The starting design is a 94-residue minibinder that lays its β-sheet against the ribosomal silencing factor RsfS from Chloroflexota. All structures and effects on binding described here are computed, not measured.

Target sequence: MNQDTPTAAIARRIVEILEEHKGEDILFLDVSEQVDFTDYFIIVSATSDRMIQALADAVQDKIRDEFKLHSKLQGVSGGGWTLIDLGDIVVHIFSPERREFYDLESLWKEAKTLLRIQ

Starting binder sequence: MSEEKLRELAKKAKRYGNLYFIPINDNEHLVIVRNEEGLFLVYERGGEDGEADEVVLPIEEVLEIANLSSEEIYEFLKKHMSRLEKEVRRRLGQ

This is the structural model for those sequences.
């Protein structure tokens, strides 16, 4: 479990930011043994498009300010899914319907769940 | 969509787990995704009033989605984009 790395500390901070901004059903996964392009997925639900935008903005702004990491947001307005790619960490912010459809967490059953916040 | 455009899109594709995210422009993207129900090609377009348009096309072929090359993504798009575009027109475009 890679919880002691600098990347893991950033990922844990992202989980805190999401929780502080009322993100729901936060799932923090170590996917480093399943893929070689990233180490962590963070998956969170938001009940409206406005909340998805608020969570994404909060993560992007705070991580830039605290760690000097810049990110690009992917996704379309009203699409129920925003993706923040930080390289070694990818954050997925979904509406519940899109989270169920894409079901990333179920396809990564072999990944290690580091934290779950309901 | 032209073959040249499809090659451009395939080169922009990025894998996130069991899906490939393929930006078209600031307001449109494609997704190739495999979930427990099967394989899908998804089109999304942002709306002016905050509602996105979405078309989900089930794909019946067997495809191992892990580690697709740009050429393999191009061939997948080439094979299915005409059907997707027809469905987009039917549902969204008139």
């Amino acid at each position: 479990m890679n919880q002691d790395t600098p990347t893991a500390a950033i990922a844990r901070r992202i989980v805190e930011i999401l929780e502080e901004h009322k993100g729901e059903d936060i799932l923090f996964l170590d996917v480093s043994e399943q893929v070689d392009f990233t180490d962590y997925f963070i998956i969170v639900s938001a009940t409206s498009d406005r909340m998805i935008q608020a969570l994404a903005d909060a993560v992007q702004d705070k991580i830039r300010d605290e760690f000097k990491l810049h990110s690009k947001l992917q996704g379309v307005s009203g699409g129920g899914w925003t993706l923040i790619d930080l390289g070694d960490i990818v954050v997925h912010i979904f509406s519940p319907e899109r989270r169920e459809f894409y079901d990333l967490e179920s396809l990564w059953k072999e990944a290690k769940t580091l934290l779950r916040i309901q | 969509m032209s073959e040249e455009k499809l090659r451009e899109l395939a080169k922009k594709a990025k894998r996130y787990g069991n899906l490939y995210f393929i930006p078209i422009n600031d307001n449109e993207h494609l997704v190739i995704v495999r979930n427990e129900e099967g394989l899908f090609l998804v089109y999304e377009r942002g709306g002016e009033d905050g509602e996105a348009d979405e078309v989900v096309l089930p794909i019946e072929e067997v495809l191992e989605i892990a580690n697709l090359s740009s050429e393999e993504i191009y061939e997948f798009l080439k094979k299915h984009m005409s059907r997707l575009e027809k469905e987009v027109r039917r549902r969204l475009g008139q």

Binder Leu19, Phe21, Val31 and Val33 cover an aromatic surface formed by target Trp81, Phe101 and Tyr102. Binder Lys14 and Tyr16 engage target Asp85, binder Glu44 and Glu54 pair with target Arg98, and a binder loop runs alongside the target's Gln74–Gly79 loop. Each mutant is made from, and compared with, the best design so far, called the template.

G47S replaces a binder loop glycine that grazes target Ser77. The replacement is predicted to strengthen binding and enters the template. Binder Ser47 forms backbone hydrogen bonds with target Ser77, while binder Gly50 loses its bond to target Gly78. Serine is less flexible than glycine and may steady the loop for this pairing.

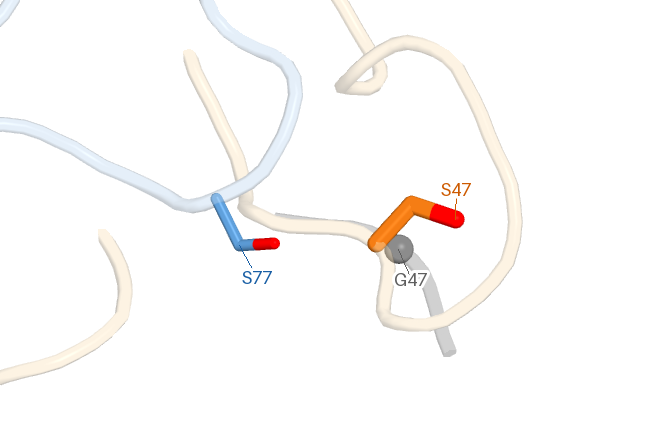
G47S beside target Ser77, with the old residue in gray, the new in orange and the target in blue. These views use one predicted model apiece and draw its polar contacts as dashes; only those that persist from model to model count as bonds in the text.

V88I enlarges a binder helix residue that has no lasting target contact. It is predicted to be harmless but brings no gain, so the template stands. Isoleucine likewise stays off the interface, which probably explains the tolerance.

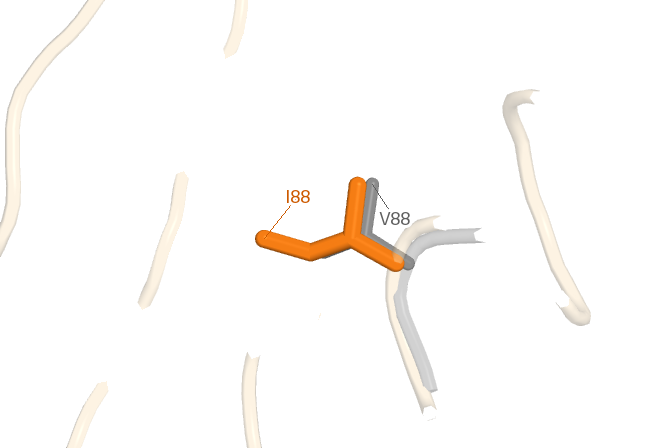
V88I, with no target residue near enough to draw.

G46M alters a binder loop glycine lying lightly against target Val76 and Ser77. The mutant is inferior by the score. Methionine adds no real contact, and binder Ser47 loses its backbone pairing with target Ser77, while binder Tyr16 and Leu19 lose some packing. The loop may need glycine's conformational freedom here.

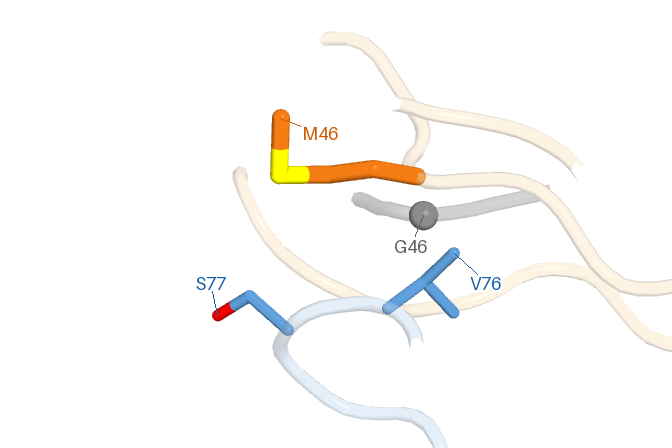
G46M beside target Val76 and Ser77.

Y16F removes the hydroxyl from binder Tyr16, a first-strand residue that hydrogen-bonds to target Asp85 and rests on Leu83, Val90 and His92. This is predicted to weaken binding. Phenylalanine additionally reaches target Phe37, Phe41 and Trp81, but the Asp85 bond disappears, and binder Asn35 and Val42 lose their contacts with target Phe101. Broader nonpolar packing apparently cannot substitute for the hydrogen bond.

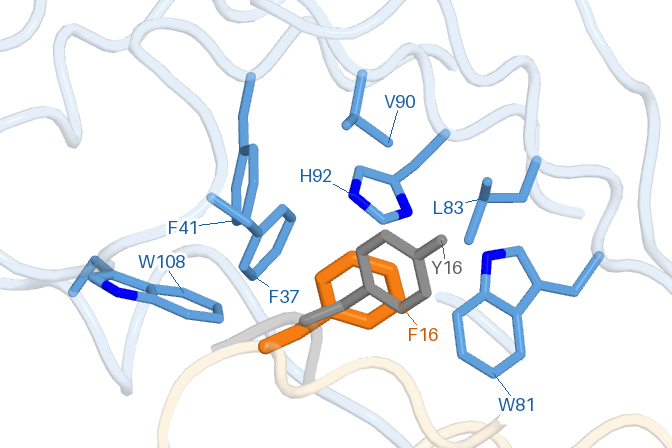
Y16F among target Phe37, Phe41, Trp81, Leu83, Val90 and His92.

F21Y/V33L/G46M combines the loop methionine with replacements of two binder strand residues: Phe21, which contacts target Gln74 and Trp81, and Val33, which contacts target Phe101 and Tyr102. The combination is predicted to be harmful. Tyr21 adds a hydrogen bond to the backbone of target Gly75, Leu33 keeps valine's partners, and Met46 leans on target Ser77. G46M, unfavorable alone, is a plausible cause, though the other effects cannot be separated.

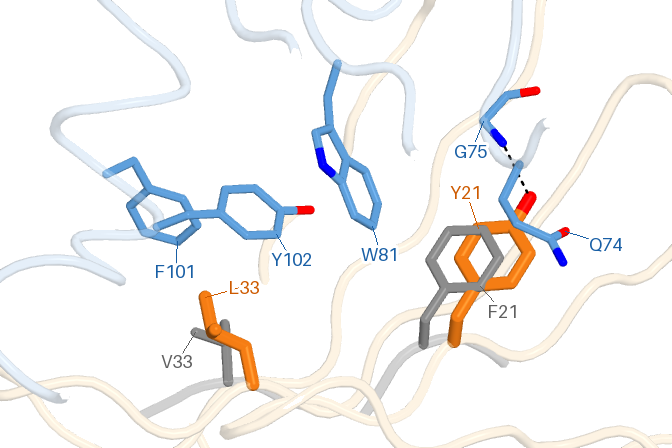
F21Y and V33L with target Gln74, Gly75, Trp81, Phe101 and Tyr102.

In N27Y/R34M/V42E, binder Asn27 and Arg34 originally just brush target Val76 and Leu107, respectively, whereas binder Val42, on the fourth strand, sits against target Phe101. The mutant is predicted to weaken binding. Tyr27 and Met34 remain peripheral, and Glu42 trades the Phe101 contact for a salt bridge to target Arg98 and a hydrogen bond to target Tyr102. These may not repay the cost of stripping water from a carboxylate beside aromatic rings, but V42E is not tested alone.

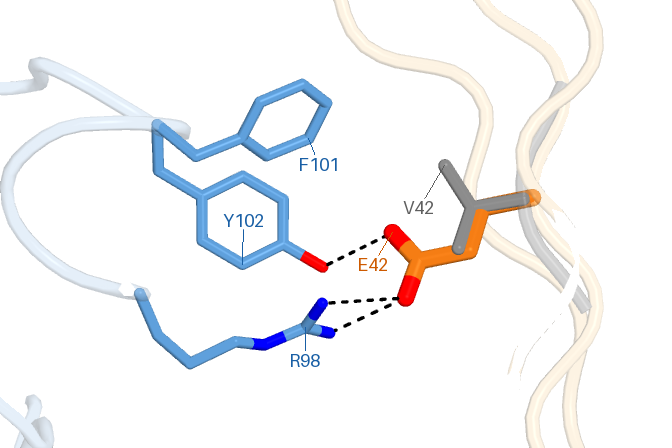
V42E with target Arg98, Phe101 and Tyr102.

R45F replaces an arginine on the binder's fourth strand that has only marginal contact with target Val76. It is predicted to be harmful. Phenylalanine engages no better, and binder Ser47 and Ala52 lose their backbone bonds to target Ser77 and Gly78, suggesting that the adjoining loop is disturbed.

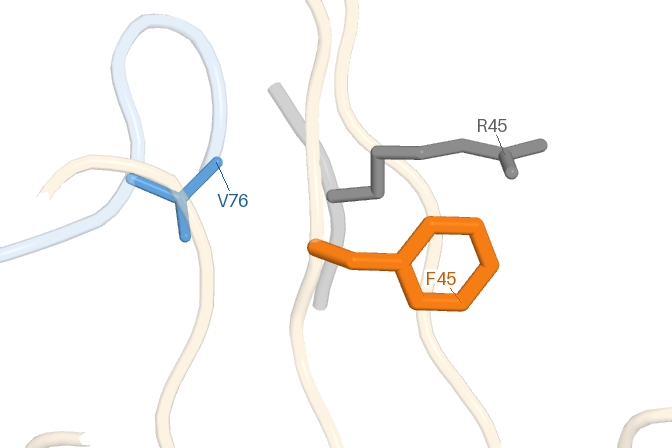
R45F near target Val76.

E48K reverses the charge of a binder loop residue with no stable target partner. Predicted binding is essentially unchanged, and the template is retained. Lysine also finds no partner, so charge seems to matter little here.

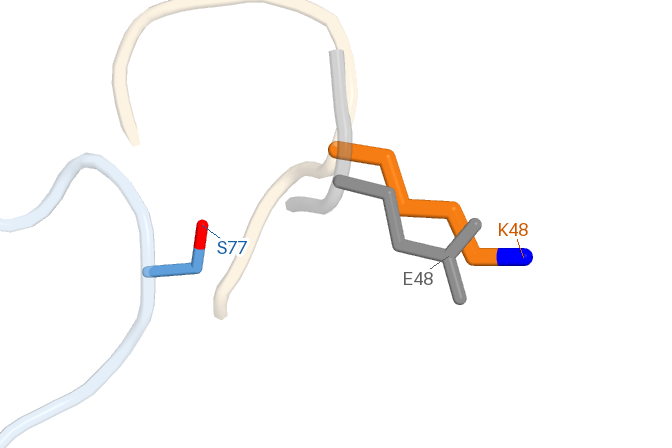
E48K near target Ser77.

F21Y/N25S/F40H changes three binder strand residues: Phe21 against target Gln74 and Trp81, Asn25 outside the interface, and Phe40 against target Phe101. The mutant is superior by the score and becomes the template. Tyr21 and His40 preserve the packing, Ser25 makes no contact, and Tyr21 again bonds to the backbone of target Gly75. Binder Asn27 also gains a bond to the backbone of target Ser77. A firmer hold on the target loop may account for the gain, although no single replacement can be credited.

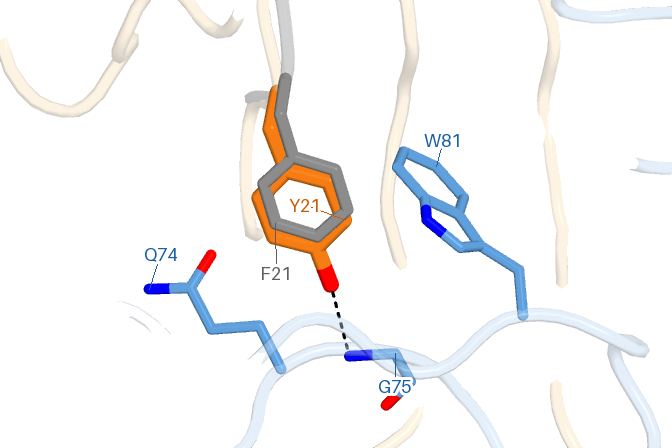
F21Y with target Gln74, Gly75 and Trp81.

V33E puts a carboxylate on the binder's third strand, where valine meets target Phe101 and Tyr102. It is predicted to weaken binding severely. The complex cannot be modelled reliably, so no new contacts can be assigned. Burying a charge against these rings is the likely problem.

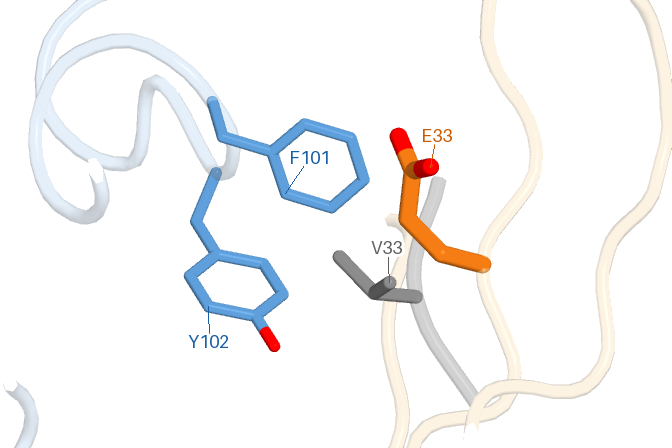
V33E with target Phe101 and Tyr102.

E54R replaces a glutamate on the binder's fifth strand that forms a salt bridge with target Arg98. The replacement is predicted to be helpful and joins the template. Binder Arg54 now lies against Arg98 despite their like charges. Arginines can stack through their flat guanidinium groups, but the contacts do not establish why this outperforms the salt bridge.

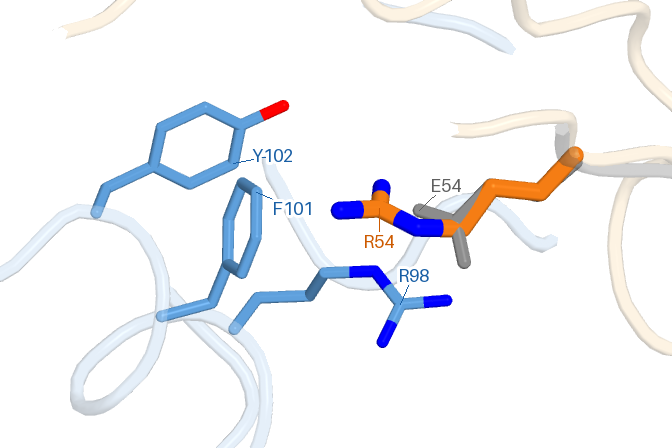
E54R with target Arg98, Phe101 and Tyr102.

N27D introduces a charge at a binder loop residue that hydrogen-bonds to target Ser77. The mutant is level with the template by the score and is not adopted. Aspartate keeps the bonds and adds packing against target Val76 and Ser77, suggesting that either short polar side chain serves.

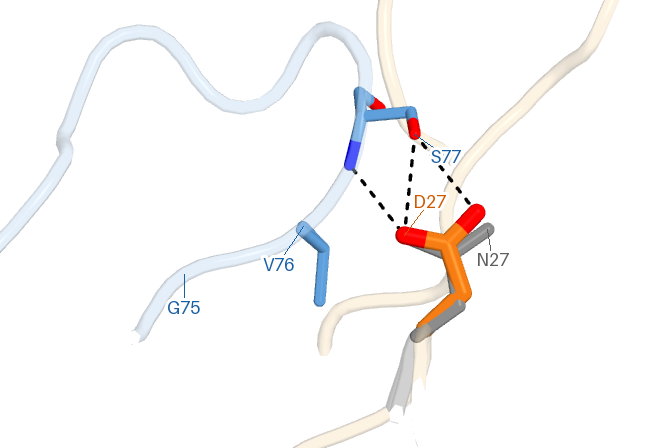
N27D with target Gly75, Val76 and Ser77.

N35D/S47M/R54K alters binder Asn35 and Ser47, loop residues bonded to the backbones of target Phe101 and Ser77, respectively, and binder Arg54, which rests on target Arg98. Together these are predicted to be very harmful. Met47 keeps the backbone pairing and Lys54 adds a salt bridge to target Glu97, but Asp35 disengages, and binder Val33 comes away from target Phe101. A loosened grip around Phe101 may be responsible, although the three effects are unresolved.

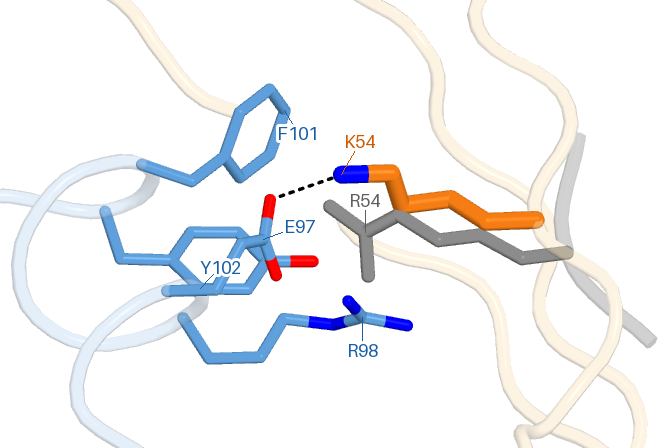
R54K with target Glu97, Arg98, Phe101 and Tyr102.

Y74F removes a hydroxyl from a binder helix position outside the interface. It is predicted to be harmless, without benefit, and is not carried forward. Phenylalanine makes no steady target contact either.

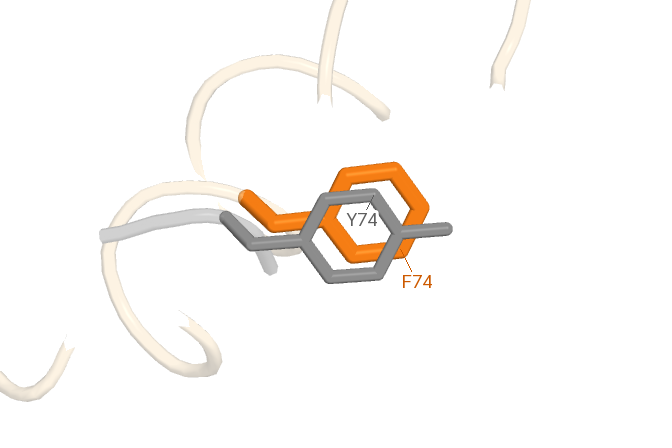
Y74F, with no target residue within drawing range.

Y16L/N18E/H29G replaces binder Tyr16, the partner of target Asp85; binder Asn18, bonded to the backbone of target Tyr102; and binder His29, which covers target Gly75 and Val76. The mutant is inferior by the score. Leu16 contacts target Trp81, Leu83 and His92, and Glu18 contacts target Leu107, but both hydrogen bonds are gone, and Gly29 only skims target Val76. Any of these losses could contribute, and the missing Asp85 bond echoes Y16F.

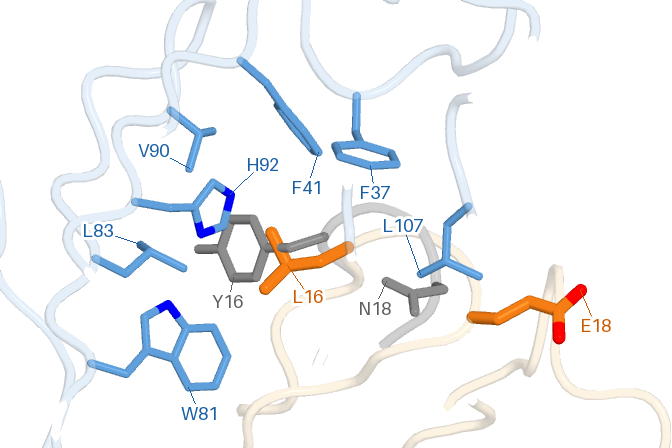
Y16L and N18E with target Trp81, Leu83, His92, Leu107 and their neighbors.

A52S adds a hydroxyl to a binder loop residue whose backbone pairs with target Gly78. The predicted effect is neutral, leaving the template unchanged. Serine retains the pairing, presumably because either small side chain accommodates it.

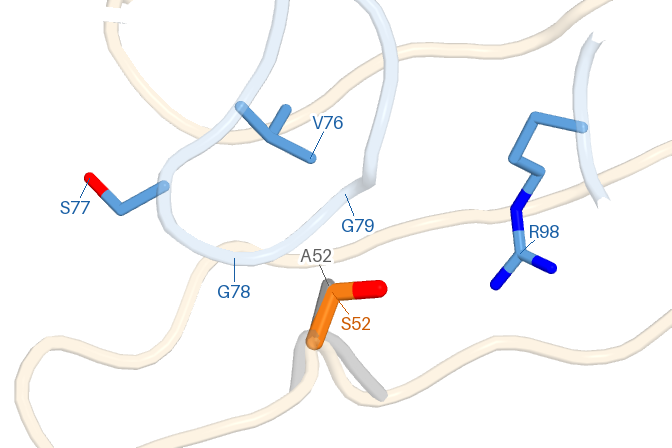
A52S with target Val76, Ser77, Gly78, Gly79 and Arg98.

The best design overall is F21Y/N25S/F40H/G47S/E54R. It is far superior to the starting design by the score, and its interface is modelled with confidence.

Final binder sequence: MSEEKLRELAKKAKRYGNLYYIPISDNEHLVIVRNEEGLHLVYERGSEDGEADRVVLPIEEVLEIANLSSEEIYEFLKKHMSRLEKEVRRRLGQ

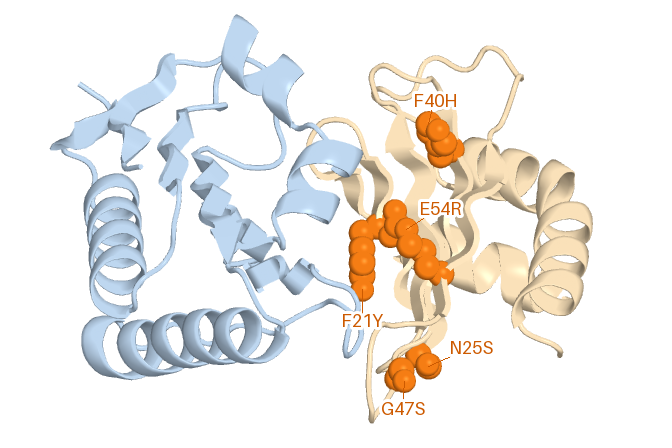
The final complex, with the target in pale blue, the binder in pale orange and side chains that differ from the start as orange spheres.

Against RsfS, the predictions favor a sheet with an uncharged center covering target Trp81, Phe101 and Tyr102. Binder Leu19, Val31, Val33, Val42 and Val56 supply aliphatic packing, joined by rings at positions 21 and 40. Around this center, the favored design places hydrogen-bonding side chains: binder Tyr16 for target Asp85, Tyr21 for the backbone of target Gly75, asparagine or aspartate at 27 for target Ser77, and Asn18 and Asn35 for the backbones of target Tyr102 and Phe101. Of these, the Tyr16 hydroxyl has the most direct support. The predictions also favor backbone pairing with target Ser77 and Gly78, from a binder loop with Gly46, Ser47 and a small residue at 52, and arginine over glutamate at binder position 54.

They disfavor a carboxylate at binder position 33, and possibly at 35 and 42, as well as loss of the Tyr16 hydroxyl and the bulky nonpolar replacements R45F and G46M. Single replacements away from the interface offer no predicted gain, and an added salt bridge is no assurance of one.